# Reshaping a nanobody against a YdeI/OmpD-associated protein

A lone arginine supplies the only positive side chain in a methionine-rich, mostly helical site on the target, a YdeI/OmpD-associated family protein from Thermocaproicibacter melissae. Every structure and every effect on binding described here came from computation, not experiment.

Target sequence: MMDDKKKSGAELPIGLMMSLAMNPDAMKNFSQLDDEKQSSVIRYIESANTGDEARTRIGDAVDELSKGNIQFFG

Starting nanobody: QVQLVESGGRLVQTGGSLRLSCAASGDTRYIDHVGWFRQAPGKEREFVAAIKLSDGSTYYADSVAGRFTISRDNAKNTVALQMNSLKPEDTAIYYCAADSFDPDSPERDYWGQGTQVTVSS

A model of the two together, with the target as the first chain:
Amino acid sequence: MMDDKKKSGAELPIGLMMSLAMNPDAMKNFSQLDDEKQSSVIRYIESANTGDEARTRIGDAVDELSKGNIQFFG
Amino acid sequence: QVQLVESGGRLVQTGGSLRLSCAASGDTRYIDHVGWFRQAPGKEREFVAAIKLSDGSTYYADSVAGRFTISRDNAKNTVALQMNSLKPEDTAIYYCAADSFDPDSPERDYWGQGTQVTVSS
Repeated sequence: MMDDKKKSGAELPIGLMMSLAMNPDAMKNFSQLDDEKQSSVIRYIESANTGDEARTRIGDAVDELSKGNIQFFG
Repeated sequence: QVQLVESGGRLVQTGGSLRLSCAASGDTRYIDHVGWFRQAPGKEREFVAAIKLSDGSTYYADSVAGRFTISRDNAKNTVALQMNSLKPEDTAIYYCAADSFDPDSPERDYWGQGTQVTVSS
């Protein structure tokens, strides 16, 4: 599978986009995910019920991506 | 709710400098980041720079690193983008954006209306 599909920053939740921008390893690993895995990360964050939960989920996702962990429950 | 209003966009010559401002109003207590994005005609909106309000850390797209500086004006709930050594490829509409995690609001993503920057050769 060619890995040439990428989501632009304008399509991501702003909190995710800016947190990835501030973590280059996480950004690199996120950009290498296929569309379905990128969507799973976004859905994980967007399904949060409160602002505090959303912030925590963004942090967790970026931390796991920075470690190279691509398995992500959601 | 948060409102973001950009200002400062105008026509400048290559090599020139320009300072954009983003004023935030409304309930700004829960904003985590403020950033700048830009969109050139026919292109997708791209990230330019961001600042995390809690600790002041900043990050820049490679295309602007060393030329642009994002900063926070503590007195006025404003964030600025100082743009130096401008090039024609910096021509775009510049948008301020913020993420807010207000527990009482479902809206998290806020965008300004944009300010036009045009860099002539």

Numbering runs sequentially along each chain and follows no antibody scheme. That arginine, target Arg55, formed a salt bridge with binder Asp32 in CDR1 and lay against Phe101 in CDR3. Binder His33, Phe37 and Ala50 gathered around target Met18, while binder Asp109 and Trp111 met target Ile14. Each variant was made from the running best, initially this nanobody, and all replacements were in the binder.

## Variant 1

Asp102 to Pro with Glu107 to Tyr was computed to give far tighter binding. Neither original CDR3 residue had a steady target contact. In a shifted pose, Tyr107 rested against target Pro13 and Ala54 and hydrogen-bonded to the backbone of target Ile14 and Gly15. Binder Pro102 and Ser105 made backbone hydrogen bonds with target Gly51, while binder Arg108 lost its contacts.

Tyrosine offers a ring for packing and a hydroxyl for exposed backbone, and proline may have steadied the loop, but their contributions were not separated. Both were carried forward.

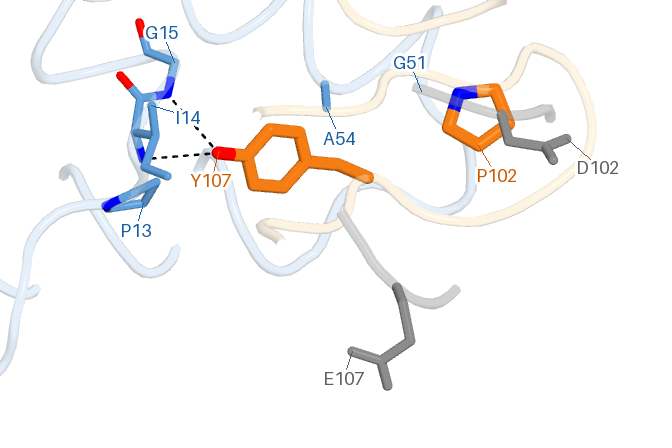
Glu107 to Tyr and Asp102 to Pro near target Pro13, Ile14, Gly15, Gly51 and Ala54, with the old binder laid onto the new pose, old side chains gray, new ones orange and target residues blue. Throughout, dashed lines are the polar contacts of just the one model drawn; only those that persist from model to model count as bonds in the text.

## Variant 2

Against Ala50 to Gly, Pro102 to Gly and Pro103 to Ile, the running best remained by far the better predicted binder. Position 50 in CDR2 lost its packing against target Met18, position 102 lost its hydrogen bond to target Gly51, and position 103 no longer grazed target Thr50 and Asp52. Removing neighboring prolines may have loosened CDR3.

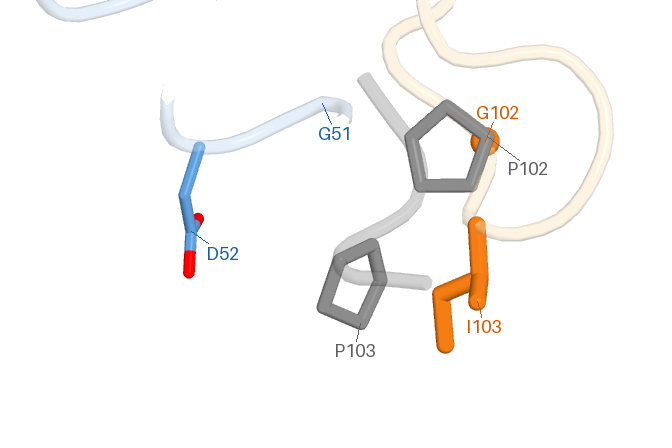
Pro102 to Gly and Pro103 to Ile beside target Gly51 and Asp52.

## Variant 3

Asp109 to Tyr yielded a looser predicted binder. The tyrosine kept contact with target Pro13 and Ile14, reached target Leu12 and hydrogen-bonded to target Glu46. However, the aspartate's hydrogen bond to the backbone of target Ile14 disappeared, and the added contacts apparently could not compensate.

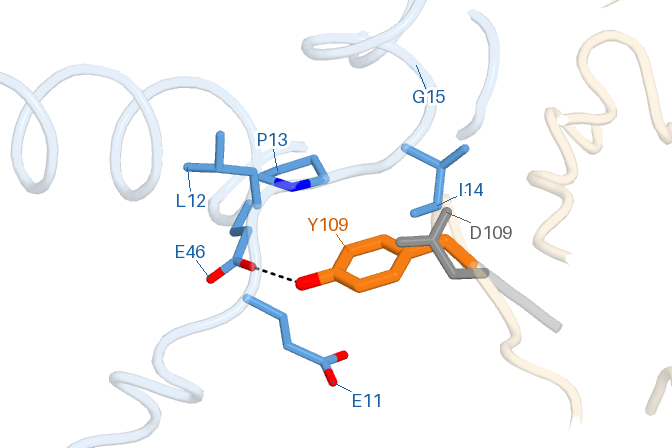
Asp109 to Tyr with target Leu12, Pro13, Ile14 and Glu46.

## Variant 4

Ala98 to Ile, Phe101 to Leu and Pro102 to Asn, placed in the running best, shifted modelled binding sharply for the worse. Phe101 had spanned target Gly51, Ala54, Arg55 and Ile58, whereas leucine reached only Gly51 and Arg55. Position 98 still just grazed target Ile14, and Asn102 kept the backbone bond to target Gly51. Losing the broad ring was therefore a likely cause, though it was not tested alone.

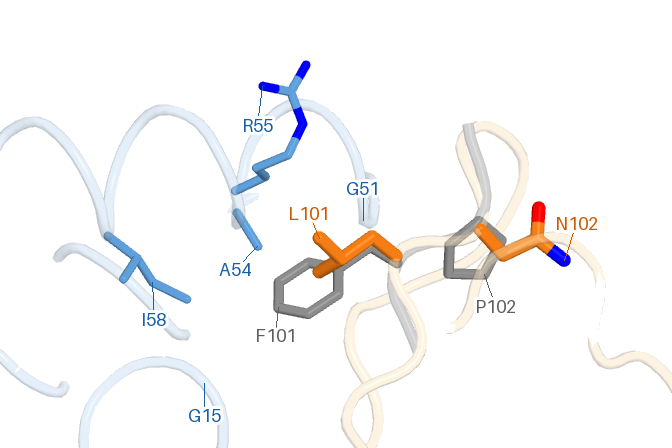
Phe101 to Leu and Pro102 to Asn with target Gly51, Ala54, Arg55 and Ile58.

## Variant 5

Tyr59 to Leu with Asp99 to Leu was flagged for a large predicted loss of affinity. Leu59 kept contact with target Met22 and added Ala21, while Leu99 kept target Gly15 but lost Ile14. Binder Tyr107 and Asp109 also lost their hydrogen bonds to the backbone of target Ile14 and Gly15. A nonpolar side chain at 99 may have disturbed this polar network.

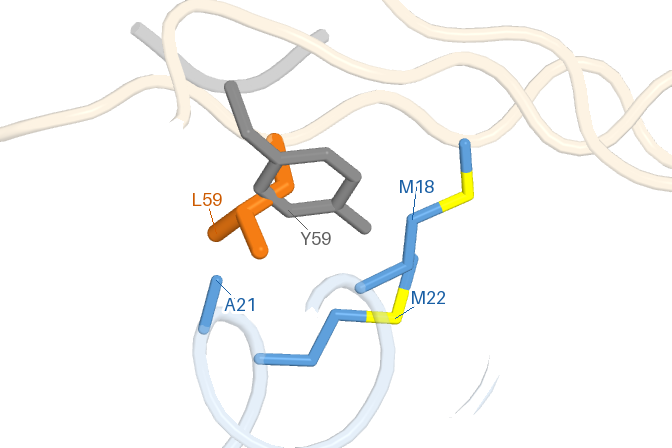
Tyr59 to Leu with target Met18, Ala21 and Met22.

## Variant 6

With Asp32 to Ile, predicted affinity was roughly preserved. The salt bridge to target Arg55 gave way to packing against the same residue. An exposed salt bridge competes with water, which may explain why it was dispensable. The running best kept Asp32.

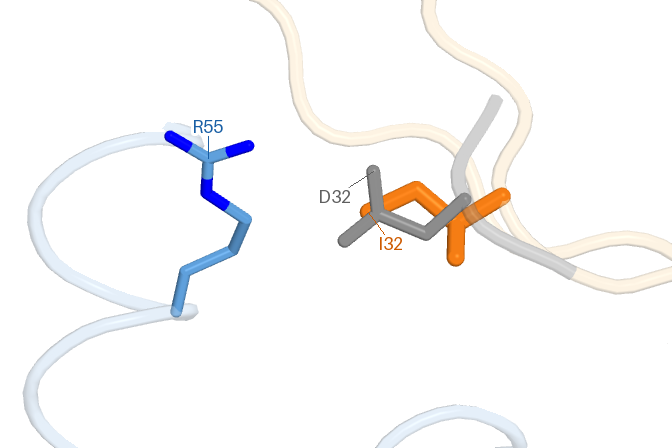
Asp32 to Ile beside target Arg55.

## Variant 7

Pro106 to Tyr with Tyr107 to Asn was computed to weaken binding. Tyr106 settled against target Asn49, which the proline had only brushed. Asn107 retained target Ala54 but lost Pro13 and the backbone bonds to target Ile14 and Gly15. Asparagine can form hydrogen bonds, but it was probably too short to reach these partners.

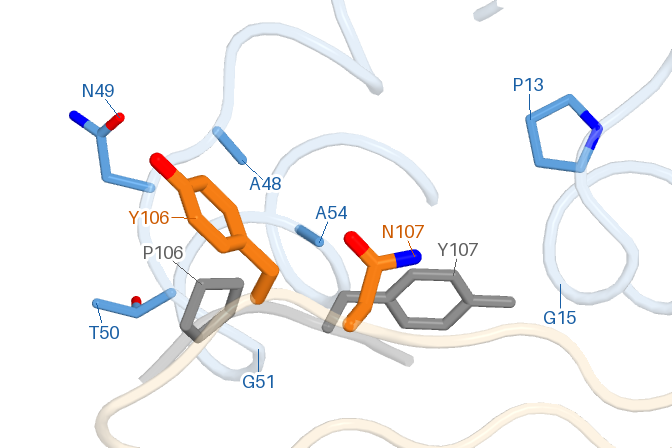
Tyr107 to Asn and Pro106 to Tyr with target Pro13, Gly15, Asn49 and Ala54.

## Variant 8

Against Phe101 to Arg with Ser105 to Asp, the running best was predicted to bind far better. Asp105 preserved the backbone bond to target Gly51, but Arg101, like leucine earlier, lost target Ala54 and Ile58. It also put a positive charge beside target Arg55, so repulsion may have compounded the poorer packing.

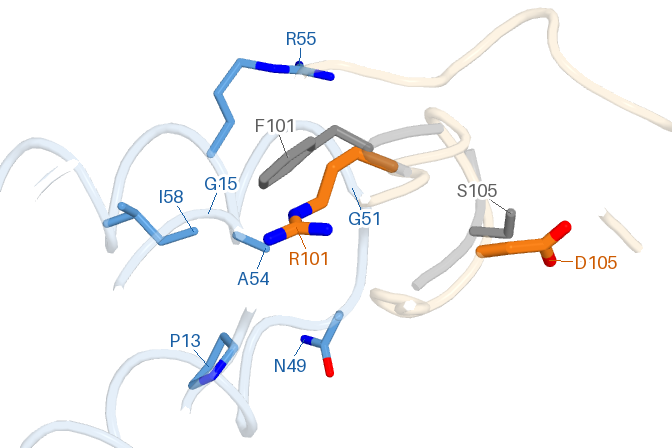
Phe101 to Arg and Ser105 to Asp with target Gly51, Ala54, Arg55 and Ile58.

## Variant 9

Arg108 to Lys yielded a binder modelled as about equivalent to the running best. Neither side chain contacted the target steadily, and the charge was conserved. The replacement was not kept.

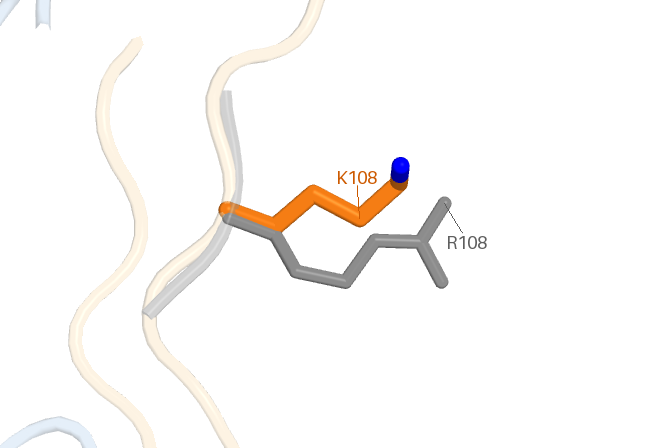
Arg108 to Lys, with no target residue close enough to be drawn.

## Variant 10

Asp109 to Phe shifted predicted binding unfavorably. The ring lay against target Pro13 but lost both the packing and the backbone bond at target Ile14. Binder Trp111 also lost that residue, although binder Asp99 gained a bond to the backbone of target Gly15. Both aromatics tried at 109 had now sacrificed the same hydrogen bond, suggesting that it mattered more than bulk.

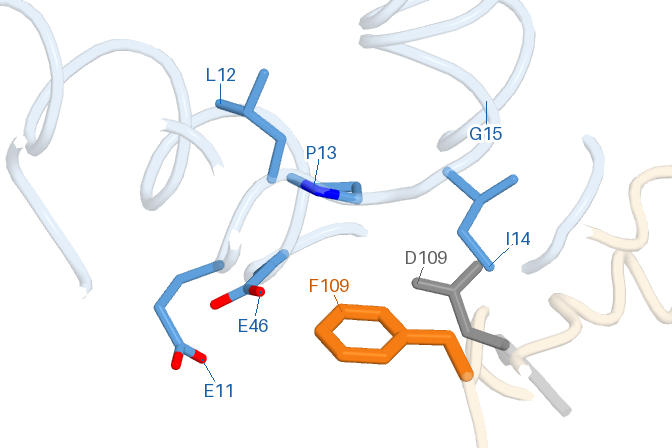
Asp109 to Phe with target Leu12, Pro13, Ile14 and Gly15.

## Variant 11

Asp32 to Val was flagged as making little difference to predicted affinity. Valine gave up the salt bridge and scarcely reached target Arg55, strengthening the inference that this charge pair contributed little. Asp32 again stayed.

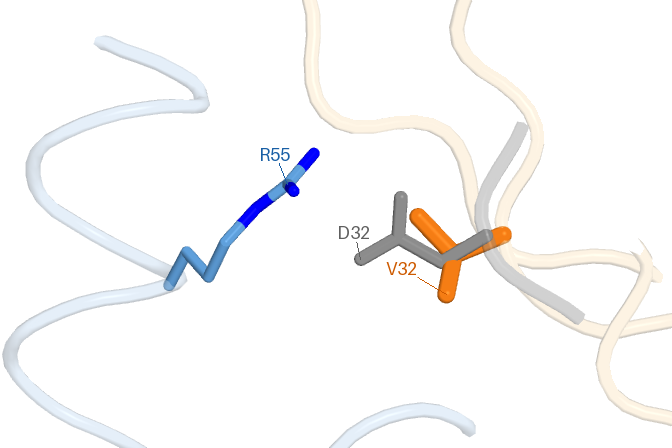
Asp32 to Val beside target Arg55.

## Variant 12

With Ala98 to Ser, predicted affinity climbed. Both side chains only skimmed target Ile14, so their own contacts did not explain the gain. Binder Phe37 newly packed against that isoleucine, hinting at an indirect adjustment. This variant became the running best.

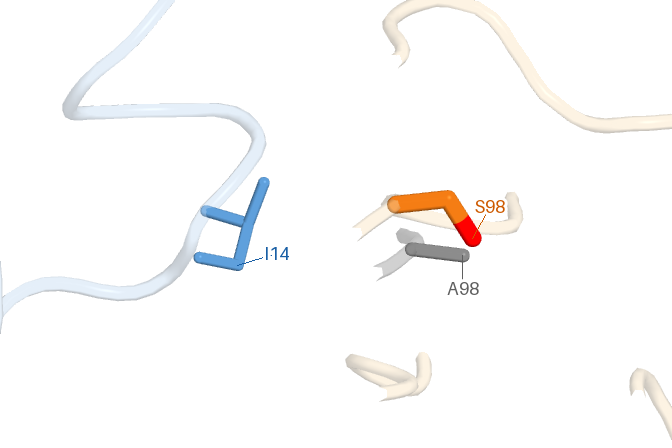
Ala98 to Ser beside target Ile14.

## Variant 13

Ala97 to Leu with Asp109 to Glu was computed to give weaker binding. Leu97 still met target Ile14, and Glu109 kept the aspartate's packing and backbone bond. Nearby, binder His33 gained contact with target Ile14, but binder Phe37 and Asp99 lost it, and Asp99 also left target Gly15. The longer side chains may have crowded their neighbors.

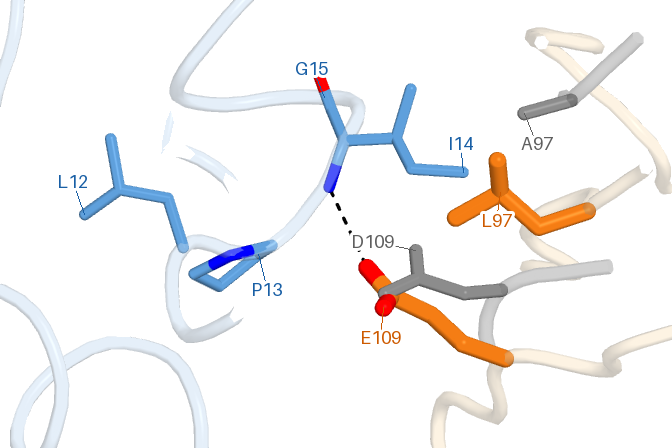
Asp109 to Glu and Ala97 to Leu with target Leu12, Pro13, Ile14 and Gly15.

## Variant 14

Against Asp109 to Glu alone, the running best remained the better predicted binder. Glutamate retained the packing against target Pro13 and Ile14 and the bond to the latter's backbone, but binder Ala97 lost its contact with target Ile14. The extra methylene seemed to fit less well in these surroundings.

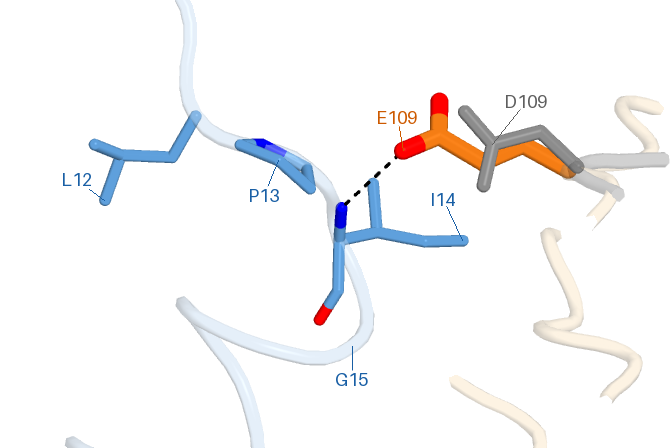
Asp109 to Glu with target Leu12, Pro13, Ile14 and Gly15.

## Variant 15

Arg108 to Lys, now applied to the binder carrying Ser98, yielded about the same predicted binding. Once more, neither residue had a steady partner on the target, and Arg108 was retained.

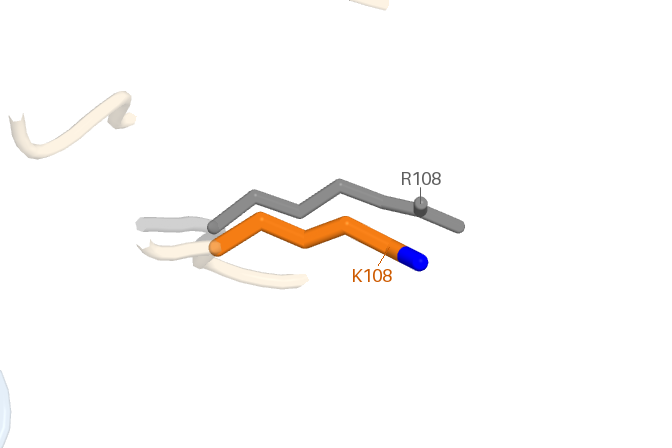
Arg108 to Lys, with no target residue near enough to appear.

## Variant 16

Gly35 to Leu, Pro102 to Asp and Asp109 to Lys shifted modelled binding strongly for the worse. Leu35 reached target Ile14, Met17 and Met18, where glycine had only grazed Met18, and Asp102 kept the backbone bond to target Gly51. Lys109 lost target Pro13 and bonded to the backbone of target Leu12 instead of Ile14. The salt bridge from binder Asp32 also vanished. Charge reversal at 109, crowding at 35 and a freer loop at 102 could each have contributed.

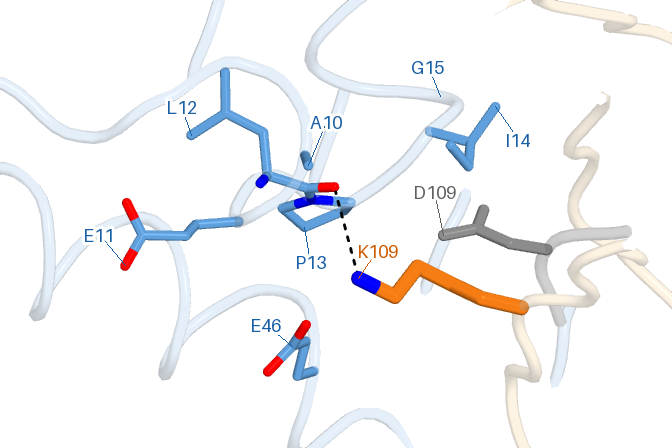
Asp109 to Lys with target Leu12, Pro13, Ile14 and Glu46.

## Variant 17

Tyr59 to Thr, Ser100 to Asp and Asp109 to Glu were together flagged for a predicted affinity gain. Thr59 kept the packing against target Ala21 and Met22 and added a hydrogen bond to that alanine's backbone. Position 100 had no steady contact before or after, and Glu109 kept the aspartate's contacts. Elsewhere, the backbone of binder Tyr30 bonded to target Arg55, binder Phe47 met target Ala21, and binder Asp99 traded target Ile14 for Met18.

Since Glu109 alone had been unfavorable, the gain probably came from its companions or from the combination, with the threonine's bond a plausible contributor. All three replacements were kept.

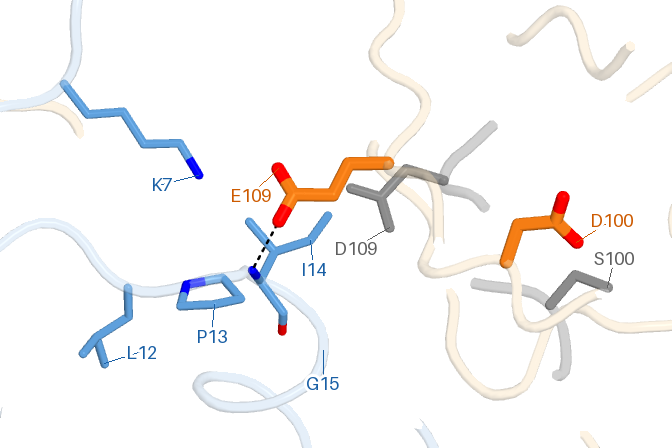
Asp109 to Glu and Ser100 to Asp with target Lys7, Pro13, Ile14 and Gly15.

## What this target wants from a binder

Variant 17 was the overall best, with a confidently modelled interface and far better predicted binding than the start. It carried Tyr59 to Thr, Ala98 to Ser, Ser100 to Asp, Asp102 to Pro, Glu107 to Tyr and Asp109 to Glu.

Final nanobody: QVQLVESGGRLVQTGGSLRLSCAASGDTRYIDHVGWFRQAPGKEREFVAAIKLSDGSTTYADSVAGRFTISRDNAKNTVALQMNSLKPEDTAIYYCASDDFPPDSPYREYWGQGTQVTVSS

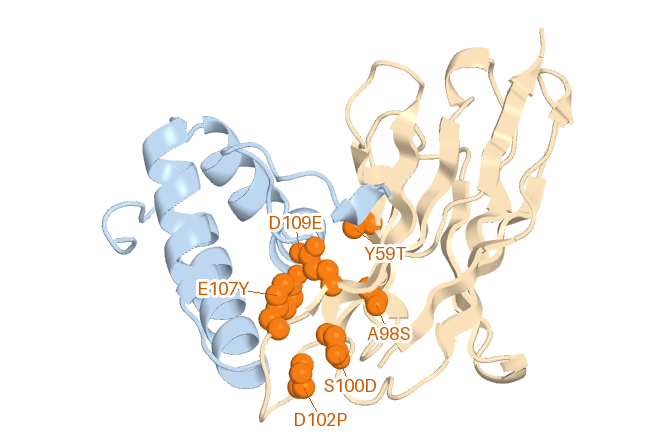
The whole final complex, with the target pale blue, the binder pale orange and side chains that differ from the start as orange spheres.

The predictions favored a CDR3 with Phe101 spread over target Gly51, Ala54, Arg55 and Ile58, and Tyr107 bridging from target Ala54 to Pro13 and the Gly15 backbone. They favored an acidic residue at 109 bonded to the backbone of target Ile14, with aspartate ahead of glutamate in the direct comparison. Binder positions 102 and 105 held target Gly51 through their backbones, perhaps helped by proline at 102, and serine did better than alanine at 98.

Around that loop, binder His33, Phe37, Phe47, Ala50 and Trp111 covered the target's nonpolar surface from Ile14 to Met22, joined in the best design by a small, hydrogen-bonding threonine at 59. Binder positions 32 and 108 tolerated the replacements tried.

The predictions argued against aromatics at 109. With less certainty, because the replacements came in groups, they also disfavored lysine at 109, removing the rings at 101 or 107, glycine at 50 or 102, and bulky aliphatic side chains at 35 or 97 through 99.